Biochemist: The target is a response regulatory domain-containing protein from Pseudoalteromonadaceae.

Target sequence: MSHTIVIVDDDEAILRALNRLLKADFILILFTNPLEAIKYAKENEIDLVISDLLMPNIDGLNLLEQFKQIQPDCSRMLLTGYADLETSKSAIKQNIAHLITSKPWDNFELVMLIRLLIENSCLRKKML

Starting nanobody, numbered sequentially along its chain: EVQLLESGGGLVQPGGSLRLSCAASGFDFSLYGMSWVRQAPGKGPEWVSGISSIPSLKYYADSVQGRFTISRDNSKNTLYLQMNSLRAEDTAVYYCARGGFFYRKISDSLWRKLSRGQGTLVTVSS

Predicted complex (target, then binder):
Amino acid sequence: MSHTIVIVDDDEAILRALNRLLKADFILILFTNPLEAIKYAKENEIDLVISDLLMPNIDGLNLLEQFKQIQPDCSRMLLTGYADLETSKSAIKQNIAHLITSKPWDNFELVMLIRLLIENSCLRKKML
Amino acid sequence: EVQLLESGGGLVQPGGSLRLSCAASGFDFSLYGMSWVRQAPGKGPEWVSGISSIPSLKYYADSVQGRFTISRDNSKNTLYLQMNSLRAEDTAVYYCARGGFFYRKISDSLWRKLSRGQGTLVTVSS
């Protein structure tokens, strides 16, 4: 069963790298514009959203908060070269992000984290 | 275009309260985090508080924690700041800004790039 991952990052090189890493196993929907990702989530079920934190206009925290509102059962991950300890704690504590990890990444470890996050979203969607 | 209009400032005694409002237009308010930034005479901008878009996240500067409450009403495109237990050092022009809700330190250059209103003056004086 193919699972759908939305990836949002204003750096196209990051999107290309993630596409090469993940396309064989997942359905990937890539955006450089967070507004387009929000529109997509309103019309299409997704299993995981991966977002950069620092993006112009709508940052990753606002994006993940919107995804939680639109599809509460999807898993939400920040993949960022910037992290501030207080922001990270707040996002996890408020269940805005399920995981925050850094760029650059190890390919094997990132794929394993992604699979765990997708398993978690599938479990949430099966609950009554 | 993006328009932000602050109101509710005025003269108040120490220990008093004020509620600031910011009317937003020209963009989809419900998608953006918002912040309050203040600037006392002769000083640089000081980030006061920020709120996420839904909102699920609220942040406060240490200097106002426990005294100020940020809130928003997305159906009215309005941001609020309830200011209680006001002190003389709270005297400043208060600006509403689009973005910056988690930036606890704002440089002058970042501040000049944020979309913001013209400000509302709060004076705390006995």

All structures and binding outcomes here are computed predictions, not measurements.

Does the L57→K + R104→N mutant bind less well than the starting design?

Structural biologist: Yes, it is predicted to bind far less well. Originally, binder L57 in CDR2 rests against target S90, Q94 and I96, while R104 in CDR3 forms a salt bridge with target D84. The mutant cannot be placed reliably; adding charge beside I96 or removing the bridge could be responsible.

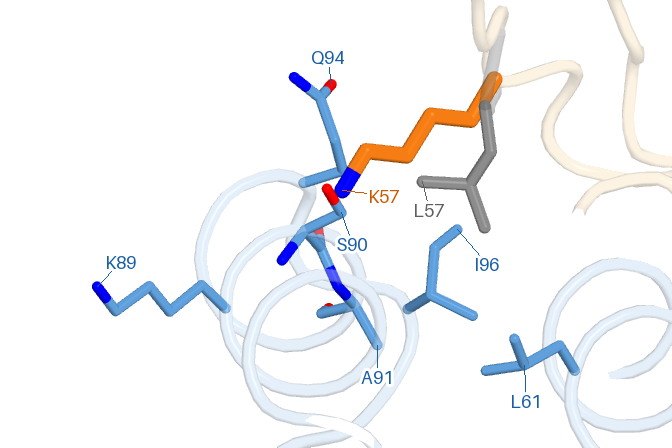
L57→K overlaid on the earlier pose near target S90, Q94 and I96, with the old side chain gray, the new orange and target residues blue. Each close-up shows one of several predicted models, with close polar atoms joined by dashes; only those that persist from model to model count as bonds in the text.

Biochemist: A colleague thinks S53→G + Y103→D + I106→V binds more poorly. Is that so?

Structural biologist: Yes, far more poorly in the prediction, with no dependable pose. Binder S53 loses the hydroxyl that hydrogen-bonds to target E65 and Q66, and Y103 loses the ring lying against target L54. Binder I106 has no stable contact to lose.

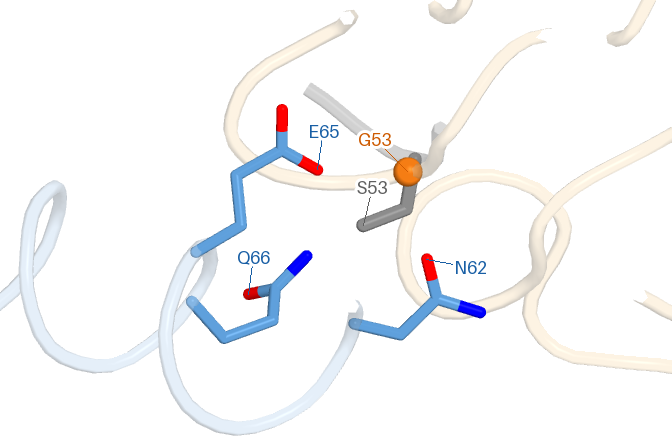
S53→G overlaid on the earlier pose, beside target N62, E65 and Q66.

Biochemist: Does S52→H + L57→S leave binding intact?

Structural biologist: No, predicted binding is severely impaired, and the docking is uncertain. Histidine may disrupt binder S52's hydrogen bond to target E65, and serine is probably too short to replace leucine against target I96.

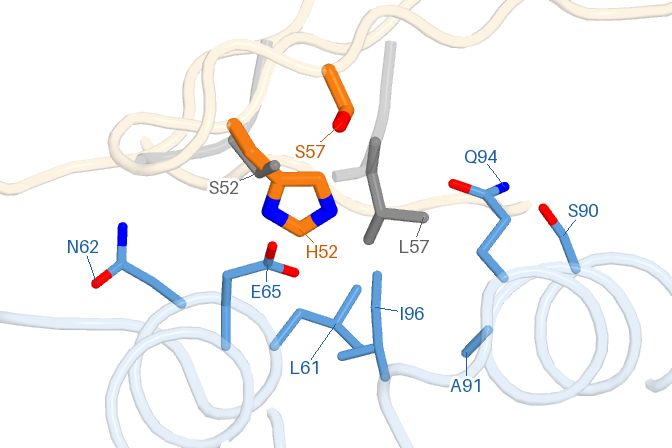
S52→H + L57→S with target E65, S90, Q94 and I96.

Biochemist: Is F101→W likely to strengthen binding?

Structural biologist: No, it is predicted to be neutral. Either ring in CDR3 lies against target D59, L61 and N62. Tryptophan adds hydrogen bonds to D59 and N62 without evident benefit, so the start remains the working design.

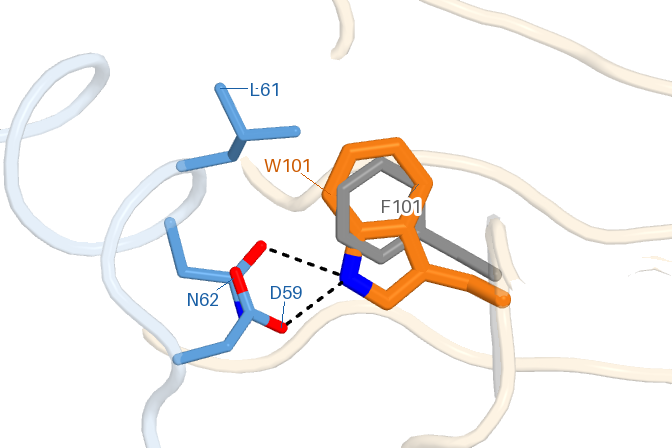
F101→W beside target D59, L61 and N62.

Biochemist: Is binding impaired by S30→G + S52→I + I54→T?

Structural biologist: Yes, greatly, as modelled. Binder residue 30 loses its backbone bond to target Q66, and isoleucine cannot replace S52's bond to target E65. Although binder T54 bonds to E65, S53 and the S56 backbone let go of it, suggesting that CDR2's hold on this glutamate is disturbed.

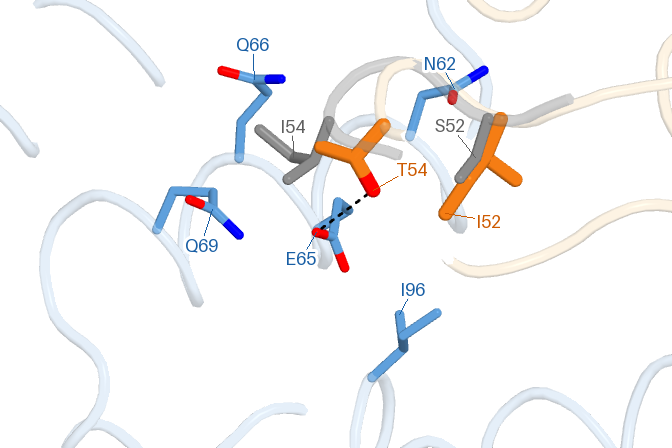
S52→I + I54→T near target N62, E65 and Q69.

Biochemist: Does S53→I + S56→I + F102→W bind less well than the working design?

Structural biologist: Yes, the expected loss is large, and no clear pose emerges. Both serines give up hydroxyls that bond to target E65. Tryptophan might also crowd F102's site among target L53, L54 and L61.

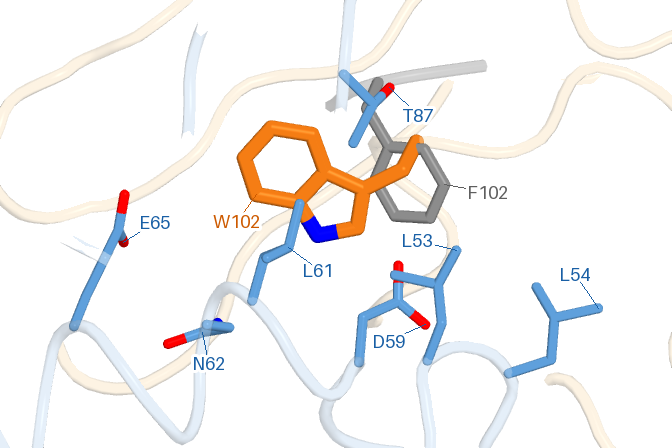
F102→W among target L53, L54, D59, L61 and T87.

Biochemist: Is it true that L31→M + S53→Y + I54→H binds more poorly?

Structural biologist: Yes, computed binding is far poorer. In the working design, binder L31 touches target Q66, S53 bonds to E65 and Q66, and I54 leans on E65 and Q69. Rings may not fit there, but without a trustworthy pose that is conjecture.

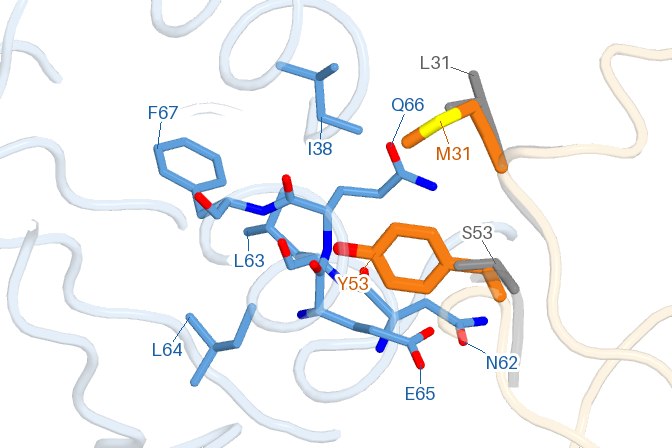
L31→M + S53→Y overlaid on the earlier pose, near target I38, E65 and Q66.

Biochemist: Does P55→G leave binding intact?

Structural biologist: Yes, and it improves predicted binding. Proline only grazes target E65, whereas glycine makes a backbone hydrogen bond to it, and binder S53 gains contact with target N62. Glycine supplies the backbone NH that proline lacks, which plausibly explains the gain. This becomes the working design.

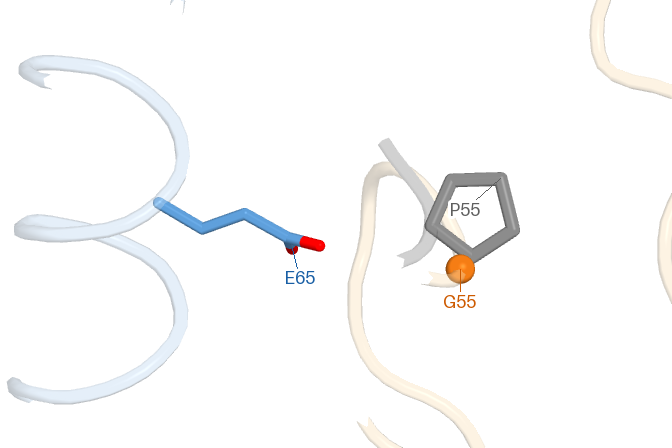
P55→G beside target E65.

Biochemist: Is S53→Y likely to strengthen binding?

Structural biologist: No, it is predicted to weaken it sharply, leaving no reliable pose. The serine nestles against target N62, E65 and Q66, where there is probably no room for tyrosine.

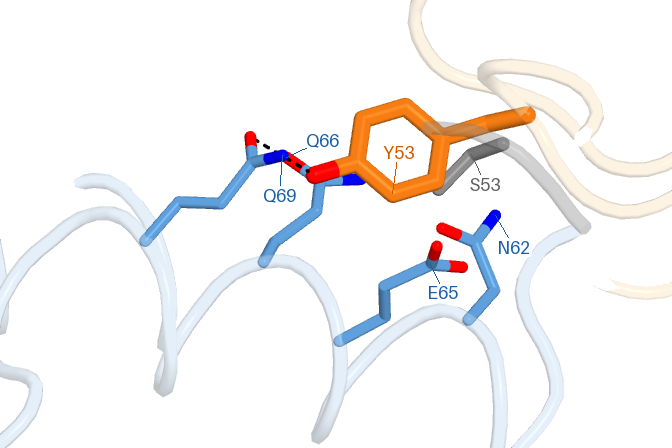
S53→Y with target N62, E65, Q66 and Q69.

Biochemist: Is binding impaired by L31→F + S52→T + L57→I?

Structural biologist: Yes, modelled binding is weaker. Binder F31 reaches target L35 and I38, and T52 keeps the E65 bond. However, binder I57 lacks leucine's contact with target L61, and Y103 leaves target L54. These losses may outweigh the gains.

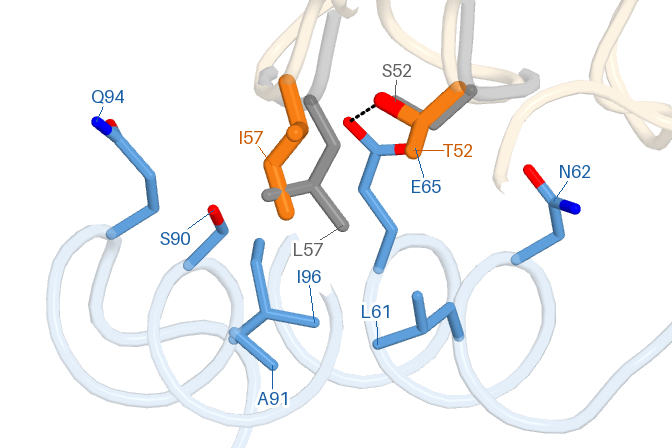
S52→T + L57→I near target L61, E65, Q94 and I96.

Biochemist: Does the S52→Y mutant bind less well?

Structural biologist: Yes, less well by prediction. Tyrosine bonds to target D59 and touches L61 and N62, and CDR1 gains backbone bonds to N62. But the side chains at binder positions 52 and 53 stop bonding to target E65, which apparently matters more.

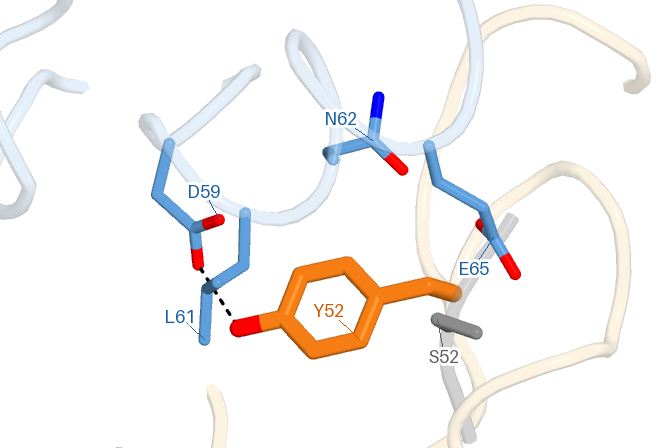
S52→Y with target D59, L61, N62 and E65.

Biochemist: Would my colleague be right that G33→P + S53→G + F102→P binds more poorly?

Structural biologist: No, it is predicted to bind more strongly, and becomes the working design. Binder P33 settles against target I58 and N62, where glycine hardly made contact, and G53 keeps the backbone bonds to N62 and E65. Binder L31 and S56 gain backbone bonds to target N62 and Q94 respectively, although P102 retains only D59 of phenylalanine's partners. No single mutation can take the credit.

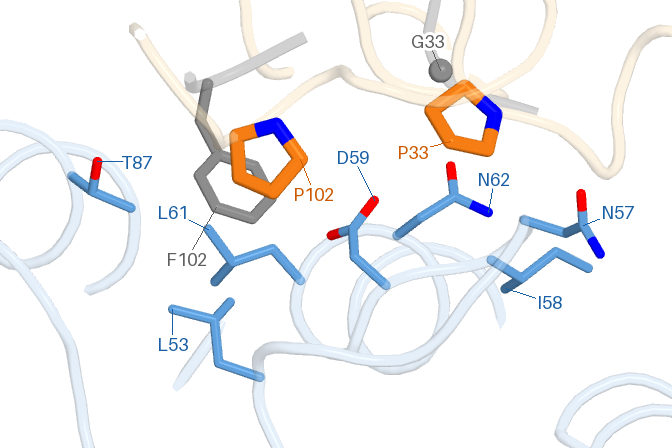
G33→P + F102→P near target I58, D59, L61 and N62.

Biochemist: Does L31→Q + S52→D leave binding intact?

Structural biologist: No, computed binding falls steeply, with no convincing pose. Aspartate puts a negative charge where serine bonds to target E65, so repulsion is plausible. Binder L31 bonds to target N62 through its backbone, making glutamine's effect harder to judge.

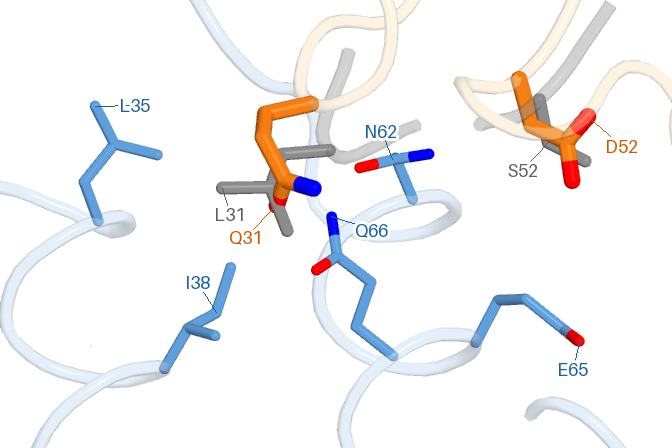
L31→Q + S52→D near target I38, N62 and E65.

Biochemist: Is I54→S likely to strengthen binding?

Structural biologist: No, much weaker binding is expected. Serine adds a hydrogen bond to target E65 but loses contact with Q66, and binder G55 and S56 lose their backbone bonds to E65. The larger hydrophobic side chain probably holds the loop in position.

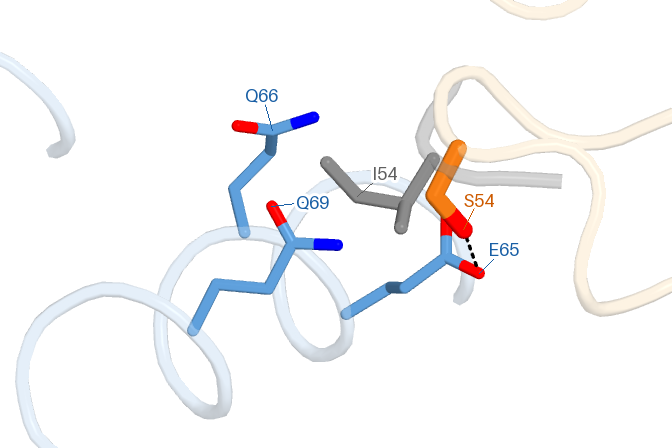
I54→S beside target E65, Q66 and Q69.

Biochemist: Is binding impaired by P33→T + R98→Y + P102→R?

Structural biologist: Yes, heavily in the prediction. Binder T33 merely brushes target D59 and N62, giving up proline's fit against I58. Neither binder Y98 nor R102 makes lasting contact, whereas R98 skimmed target N57 and P102 rested on D59.

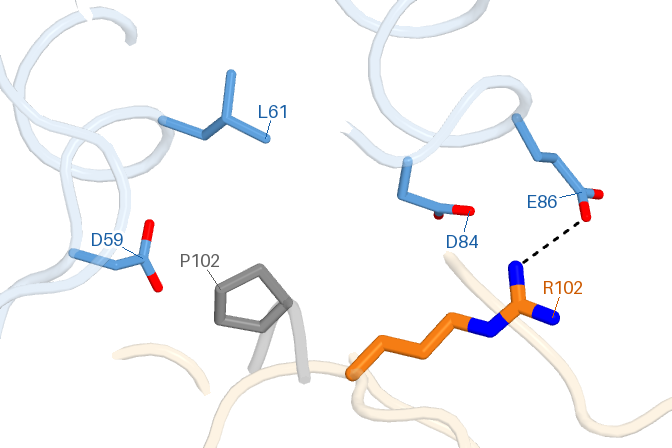
P102→R with target D59, L61, D84 and E86.

Biochemist: Does I54→L + R104→M bind less well than the working design?

Structural biologist: No, it is predicted to bind better, and both mutations are kept. Binder L54 preserves the contacts with target E65 and Q66 and adds Q69. Binder M104 gives up the salt bridge to target D84, and P102 leaves D59. Leucine's fit may compensate, but neither mutation appears alone.

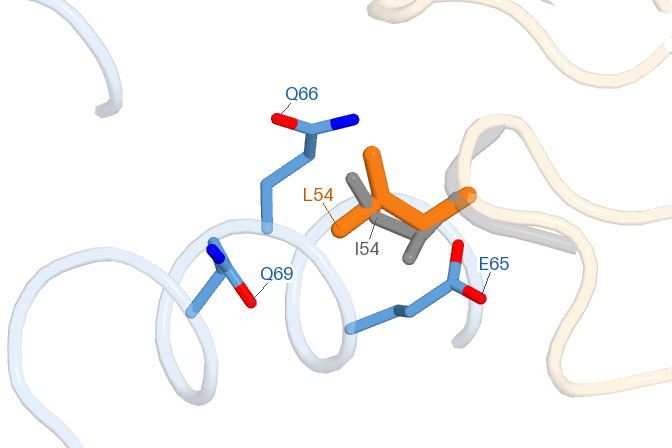
I54→L beside target E65, Q66 and Q69.

Biochemist: Which design is best overall?

Structural biologist: The one carrying G33→P + S53→G + I54→L + P55→G + F102→P + R104→M. It is predicted to bind far better than the start, with a confidently modelled interface.

Final sequence: EVQLLESGGGLVQPGGSLRLSCAASGFDFSLYPMSWVRQAPGKGPEWVSGISGLGSLKYYADSVQGRFTISRDNSKNTLYLQMNSLRAEDTAVYYCARGGFPYMKISDSLWRKLSRGQGTLVTVSS

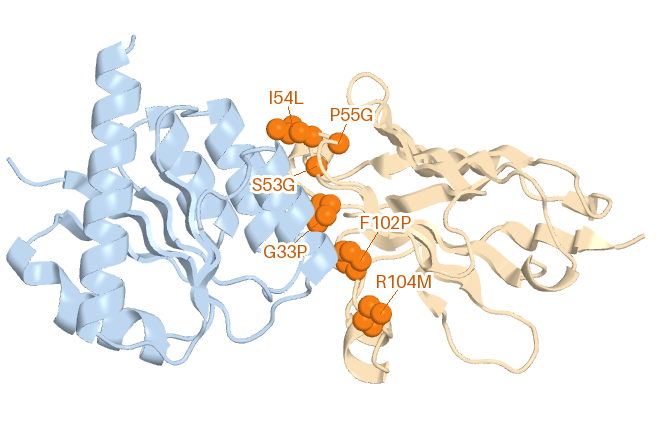
The final complex, with the target pale blue, the binder pale orange and side chains that differ from the start as orange spheres.

Biochemist: What does this target want from a binder?

Structural biologist: The predictions favor a CDR2 that surrounds target E65 with hydrogen bonds, from the backbone of binder residues 53 to 56 and the hydroxyls of S52 and S56. That goes with a small residue at 53, a sizeable aliphatic one at 54 and glycine at 55.

Around this core, the best design sets binder L57 against target L61 and I96, Y32 and P33 against target N57 and I58, and the rings of F101 and Y103 against target L54. A ring at binder 102 and a salt bridge from 104 appear dispensable, at least alongside the other mutations.

The predictions disfavor replacing binder S52, adding bulk at 53 or putting a small polar residue at 54. Polar replacements at 57 also fare poorly, though they appear only in combinations. Extra contacts elsewhere do not seem to repay a loosened hold on target E65.